The target is a FeoA family protein from Cytophagales.

Target sequence: MSNSRFTADMATPHQKMEIQDIQNSDIAVKLLEMGFMPGKTLTLLYIAPLGDPLAFQLGDSMIALRKKEAQMVGVSHMKLVVQ

Starting antibody Fv, with the heavy chain (HC) and light chain (LC) each numbered sequentially: VH: QVQLVQSGAEVKKPGASVKVSCKASGYSFTNSIISWVRQAPGQGLEWMGVIFGNGIPFYAQKLQGRVTMTTDTSTSTAYMELRSLRSDDTAVYYCARFYETGLDVWGQGTTVTVSS VL: DIQMTQSPSSLSASVGDRVTITCRASEDIGKYLSWYQQKPGKAPKLLIYAASTLQTGVPSRFSGSGSGTDFTLTISSLQPEDFATYYCQQVYIGETFGQGTKLEIK

Here is the predicted structure of the unmutated complex.
């Protein structure tokens, strides 16, 4: 049971997610500069052929990440609140 | 009111290049996703690639190296350039908006004829 | 690449008939499938997206179903204006069109 972390590259199109953490120091700076921060909503919009790169909606911005970069973005699924 | 209007028909010789324009109106281009699709005479639809409003393109592997897709946000226009044309590049070329898992708005098509 | 196979490649039907066109994906694409209608000399028109969601302005006689690898477009009562070629398209990873199904009204 070694796969306990969900990352942005594991999403399917139109899946909404919340950013939980950003892994790794070198890539983390680039991701933070693009606006990837814990608490932000992230939606996968498009998966390019061969599965790489992936395009995301982050707030009002559309941002493409390489699969390796998306693997550094820890996320959780966003659940609907049923009333 | 969302429209995509493409440039006019082109006749080219083998080895030349063609650049087709696709002007968007009626919506915000900056978050646009535009797919390019072509259709040879009597044939089906073939996806060529996609370009995002921020200028990032993704190309079909078959066309990698021969196609360039660009945008001009100041004119809300997407461009597709195909180089080293061959007779089997004769087709109608479409741009279409990718929105909520479908191509919901299409340009009128641009006929490109490549003849020797 | 994900391959899309449509059946049949062509068919003839009468006004009022129920028509079914199928599309099969080479791998599981969930519900990431759309259907298009194309009339001669015209650009394609989106009919259905997300396998079963009807695009605004499309008549209710059109419906889509399926998920995973097997998908169906149904026209419940064929009208004269439904003469066209129909394409499915996967939009899970990249975009891939099926080969098309030509529907002739007889």

All structures and changes in binding described here are computed predictions, not measurements.

The first variant is HC Asn31Tyr, in CDR-H1, where the asparagine only grazes target Asp60 and Met62. By the model, it is more likely to bind, and it becomes the baseline. The tyrosine lies against target Gln57, Asp60 and Met62 and hydrogen-bonds to Asp60. CDR-H2 also gains contact with target Leu45, Ala55 and Met62, while HC Ile33 lets go of Met62. The ring's reach may help, but so may this resettling of its neighbors.

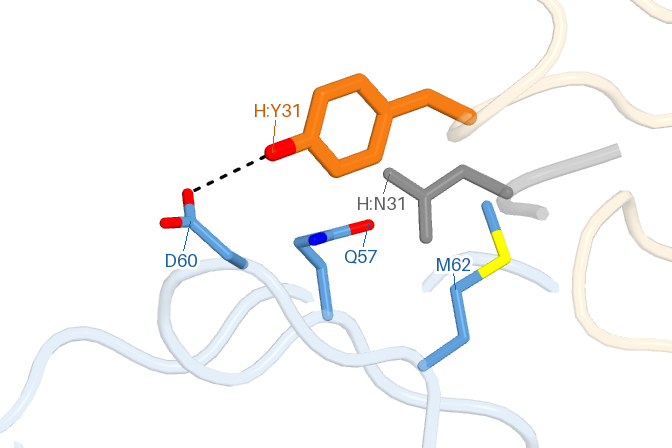
HC Asn31Tyr beside target Gln57, Asp60 and Met62, with the old side chain in gray, the new one in orange and the target in blue. Throughout, dashed lines are the polar contacts of just the one model drawn; the discussion ignores those that don't recur across predictions.

HC Tyr31Asn/Ile56Val restores that asparagine and shortens a CDR-H2 residue that rests on target Ala64. It ranks lower, so the baseline stays. Neither new residue keeps a steady hold on the target, and HC Gln61 loses target Leu50. Either smaller side chain could account for the drop.

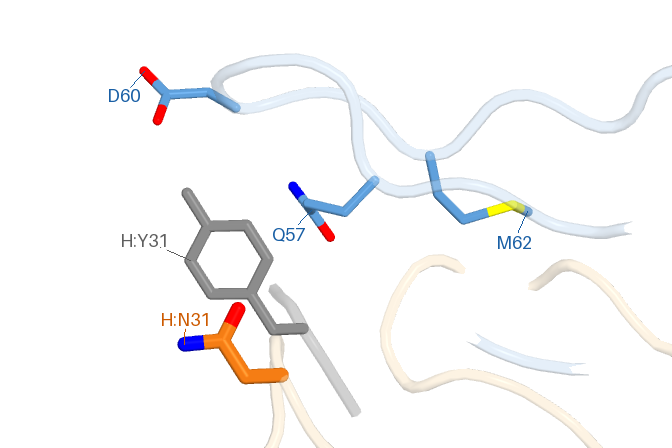
HC Tyr31Asn with target Gln57, Asp60 and Met62.

In HC Thr30Ser/Pro57Thr, the original threonine brushes target Met62 and the CDR-H2 proline has no lasting contact. This variant ranks higher and is carried forward. The new residues touch no more than the old ones, but HC Ile56 now reaches target Ile63, while HC Gln61 loses Leu50. Removing the proline may let the loop settle differently, though the two substitutions cannot be separated.

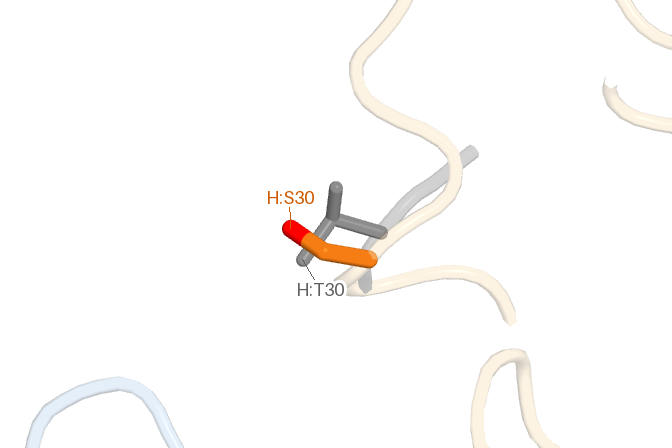
HC Thr30Ser, with no target residue near enough to draw.

HC Phe52Tyr/Gly53Asp alters adjacent CDR-H2 residues. The phenylalanine sits among target Leu45, Tyr46, Ala55 and Met62, and the glycine just skims Met62. The model finds this pair far less likely to bind, and it is dropped. No reliable binding pose emerges. A hydroxyl and a negative charge may both be unwelcome at such a greasy patch, where they would give up contact with water.

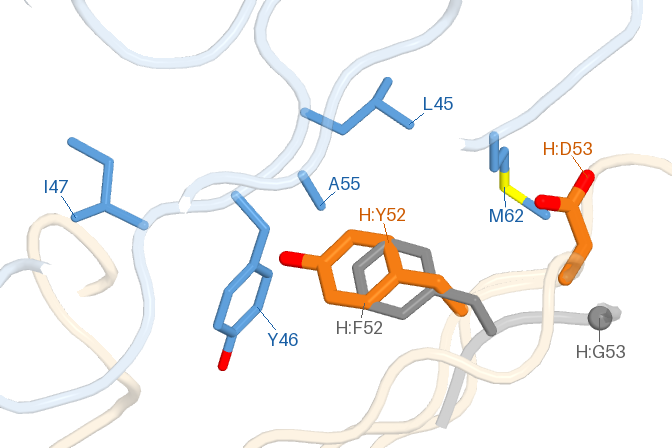
HC Phe52Tyr/Gly53Asp laid onto the baseline pose, with target Leu45, Tyr46, Ile47, Ala55 and Met62.

Next is HC Tyr31Arg/Phe58Tyr. The tyrosine touches target Gln57 and hydrogen-bonds to Asp60, while the CDR-H2 phenylalanine covers target Tyr46, Ala48, Pro53 and Ala55. The variant ranks far lower and is set aside. The model cannot place it on the target with confidence. Arginine could in principle pair with Asp60, but nothing here shows that it does, and the added hydroxyl at HC 58 may fit poorly among nonpolar neighbors.

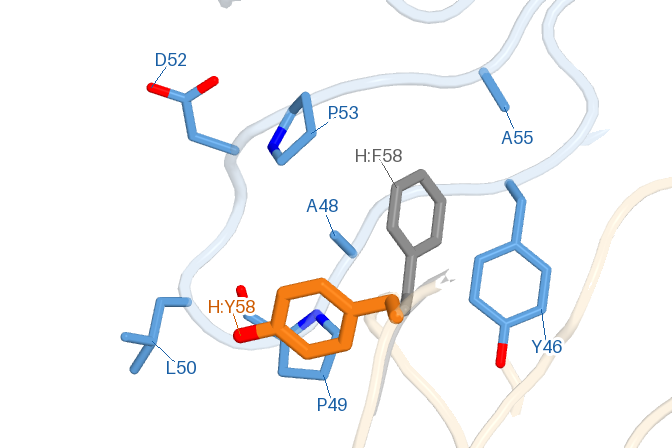
HC Phe58Tyr laid onto the baseline pose, with target Tyr46, Ala48, Pro49, Leu50, Asp52, Pro53 and Ala55.

HC Gly102Arg replaces a CDR-H3 glycine that makes no steady contact with the target. Binding becomes more likely, by the model, and the arginine joins the baseline. It has no steady contact either, although neighboring HC Thr101 now leans on target Pro13. The benefit is probably indirect, perhaps through the loop's shape.

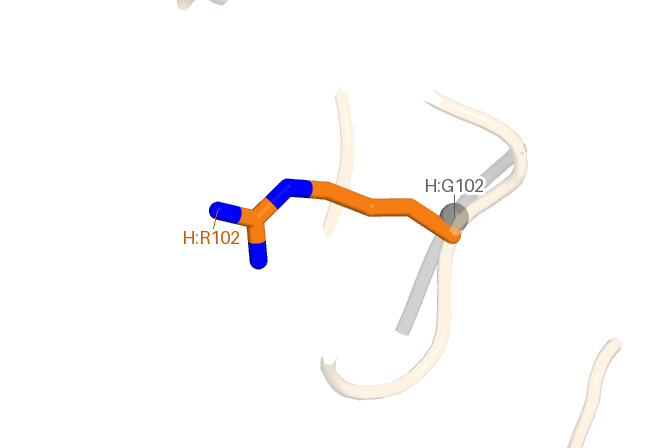
HC Gly102Arg, with no target residue within drawing range.

HC Tyr31Thr removes the ring that touches target Gln57 and Asp60, along with its hydrogen bond to Asp60. The ranking is about the same, and the baseline keeps tyrosine. Threonine makes only glancing contact with target Met62. The tyrosine's interactions therefore seem dispensable in this background, and they do not fully explain its earlier advantage over asparagine.

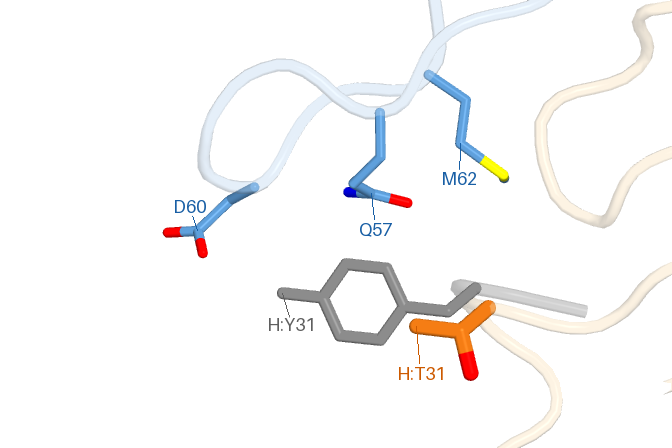
HC Tyr31Thr with target Gln57, Asp60 and Met62.

HC Tyr31His with LC Tyr92Ser changes the same tyrosine and a second one, in CDR-L3, that lies against target Pro13. This variant is much less likely to bind, by the model, and is discarded. The histidine finds no stable contact, the serine only grazes target His14 and Leu45, and the pose shifts. HC Trp47, Val50 and Phe52 lose target Pro49, Tyr46 and Leu45, respectively, while HC Phe52 and Asn54 move onto Ala64 and HC Ile33 meets Met62. Since HC 31 tolerates threonine, the lost LC ring is the likelier cause, though it is not tested alone.

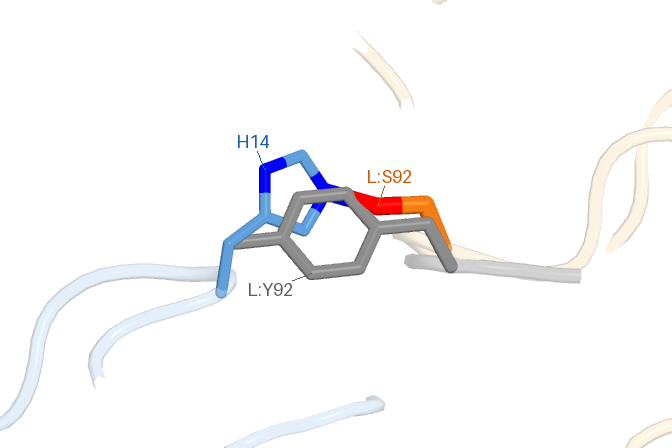
LC Tyr92Ser near target His14, with the old binder laid onto the new pose.

In CDR-H3, HC Glu100Leu/Thr101Met replaces residues that rest on target His14 and Pro13, respectively. The ranking hardly moves, and neither substitution is kept. Methionine maintains the contact with Pro13, while leucine scarcely reaches His14. Simply making this stretch more hydrophobic seems to bring no net benefit.

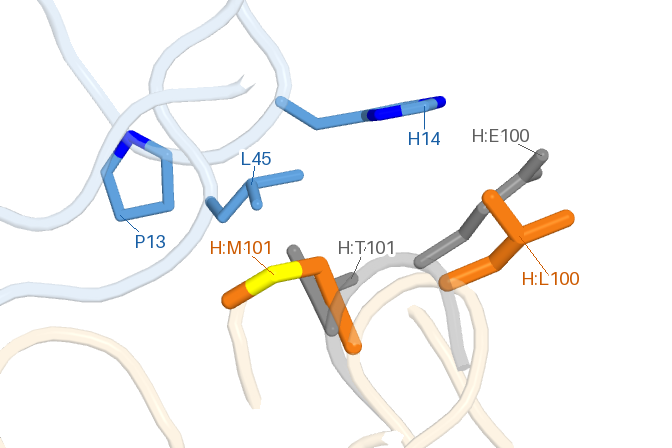
HC Glu100Leu/Thr101Met with target Pro13, His14 and Leu45.

LC Tyr32Val/Glu95Phe changes residues that both pack and hydrogen-bond. The CDR-L1 tyrosine covers target Thr12 and Pro13, bonding to Thr12 and the Pro13 backbone, and the CDR-L3 glutamate bonds to target Tyr46. The pair ranks far below the baseline and goes no further. It yields no trustworthy pose. Neither new side chain can form those hydrogen bonds, a plausible reason for the fall, though the share of each is unknown.

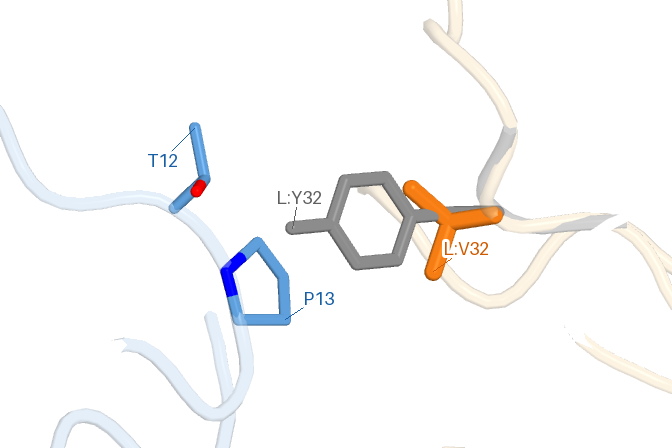
LC Tyr32Val laid onto the baseline pose, with target Thr12 and Pro13.

HC Phe52Pro takes the ring away from target Leu45, Tyr46, Ala55 and Met62. The model rates binding as far less likely, so phenylalanine stays. Proline keeps only Met62. HC Asn54 loses its packing and backbone hydrogen bond at that residue, and HC Tyr31 leaves target Gln57, while HC Ile33 and Phe58 pick up Met62 and Ala64. This single substitution suggests that the phenylalanine is an anchor, although proline may also distort the loop.

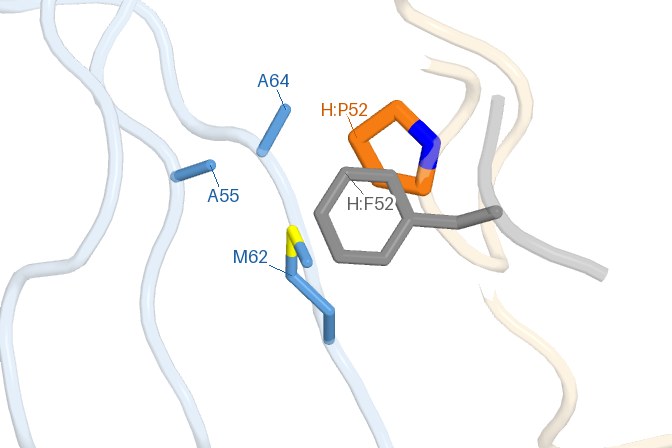
HC Phe52Pro near target Ala55, Met62 and Ala64, with the old binder laid onto the new pose.

HC Glu100Gly with LC Ile93Tyr swaps out the glutamate on target His14 and a CDR-L3 isoleucine on target Ile47 and Pro49. It ranks about level with the baseline, which is retained. The tyrosine keeps the isoleucine's contacts and adds target Gly51. The glycine hardly meets His14, and HC Thr101 moves there from Pro13. Both positions look tolerant, unless a gain at one masks a loss at the other.

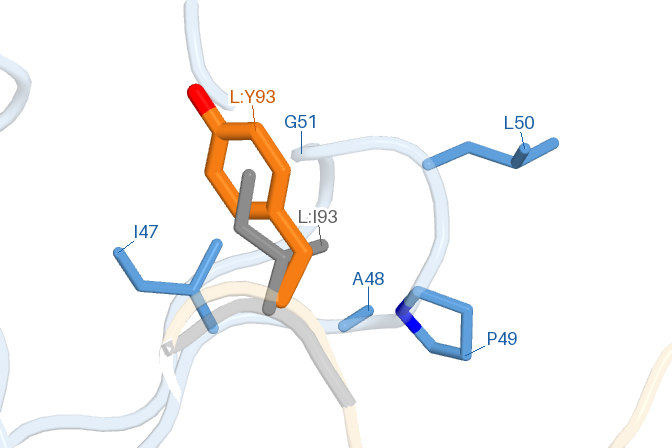
LC Ile93Tyr with target Ile47, Ala48, Pro49, Leu50 and Gly51.

HC Thr101Ile with LC Gly30Lys replaces the threonine on target Pro13 and a CDR-L1 glycine with no regular target contact. This combination ranks higher and becomes the baseline. Isoleucine still rests on Pro13, and lysine finds no steady partner. A branched, nonpolar side chain may suit the proline ring, but the contacts do not explain the gain or show which substitution provides it.

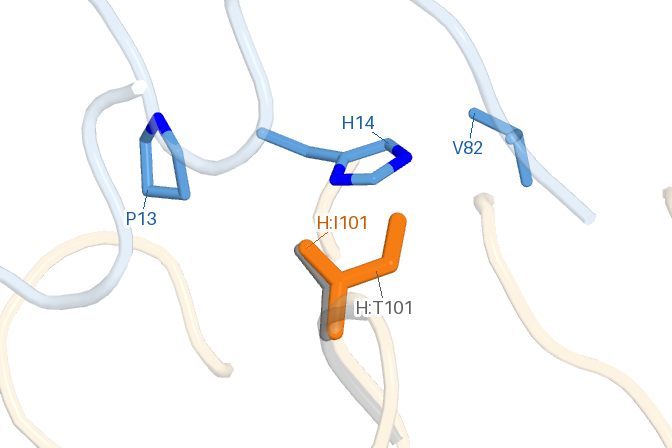
HC Thr101Ile with target Pro13, His14 and Val82.

HC Tyr31Phe/Gly53Thr removes the hydroxyl that bonds to target Asp60 and enlarges the glycine that skims target Met62. By the model, it is about as likely to bind as the baseline, which stands. Phenylalanine lies against Asp60 and Met62, and threonine remains at the fringe of Met62. Again the Asp60 hydrogen bond appears optional, and HC 53 seems to have room for a small neutral side chain.

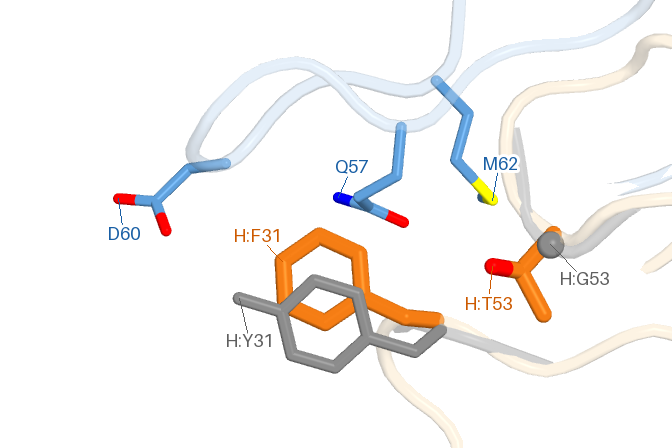
HC Tyr31Phe/Gly53Thr with target Gln57, Asp60 and Met62.

LC Gly94Val adds a side chain where the CDR-L3 backbone hydrogen-bonds to the backbone of target Ile47. The variant ranks far lower, and glycine is kept. The model finds no convincing pose. Valine probably crowds this close approach or disfavors the backbone shape it requires.

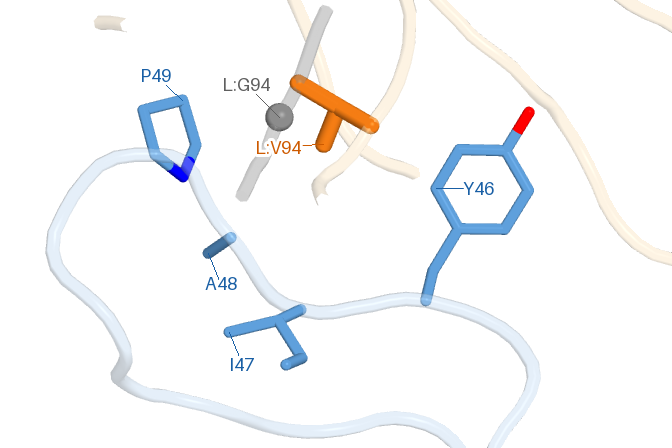
LC Gly94Val with target Tyr46, Ile47, Ala48 and Pro49.

The best design overall carries HC Thr30Ser/Asn31Tyr/Pro57Thr/Thr101Ile/Gly102Arg and LC Gly30Lys. It ranks far above the starting antibody, and its predicted interface is confident.

Final sequence: VH: QVQLVQSGAEVKKPGASVKVSCKASGYSFSYSIISWVRQAPGQGLEWMGVIFGNGITFYAQKLQGRVTMTTDTSTSTAYMELRSLRSDDTAVYYCARFYEIRLDVWGQGTTVTVSS VL: DIQMTQSPSSLSASVGDRVTITCRASEDIKKYLSWYQQKPGKAPKLLIYAASTLQTGVPSRFSGSGSGTDFTLTISSLQPEDFATYYCQQVYIGETFGQGTKLEIK

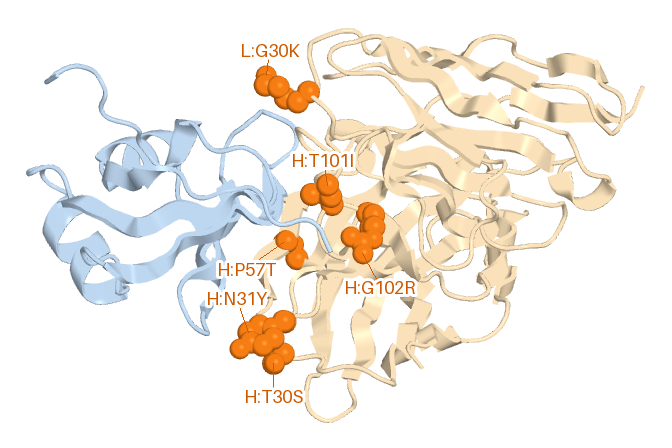
The final complex, with the target in pale blue, the binder in pale orange and the side chains that differ from the start as orange spheres.

The predictions favor a binder that covers the target's hydrophobic strands with nonpolar rings. HC Phe52 spans target Leu45, Tyr46, Ala55 and Met62, and HC Phe58 extends that cover to Ala48 and Pro53. Beside them, HC Ile56 packs against target Met62, Ile63 and Ala64, and HC Asn54 bonds to the Met62 backbone. On the light chain, the model favors keeping Gly94 against the target Ile47 backbone, Glu95 as a hydrogen-bond partner for target Tyr46, and Tyr32 and Tyr92 over target Thr12 and Pro13. Of all these, only HC Phe52 and LC Gly94 are tested alone.

The edges appear more forgiving. HC 31 ranks similarly with tyrosine, threonine or phenylalanine, and better with tyrosine than asparagine. HC 100, HC 101 and LC 93 accept varied side chains, and some gains come from residues with little or no target contact, such as HC Arg102. The predictions argue against proline at HC 52 and bulk at LC 94 and, less directly, against adding polar groups over the hydrophobic patch or stripping away the light chain's rings and hydrogen bonds.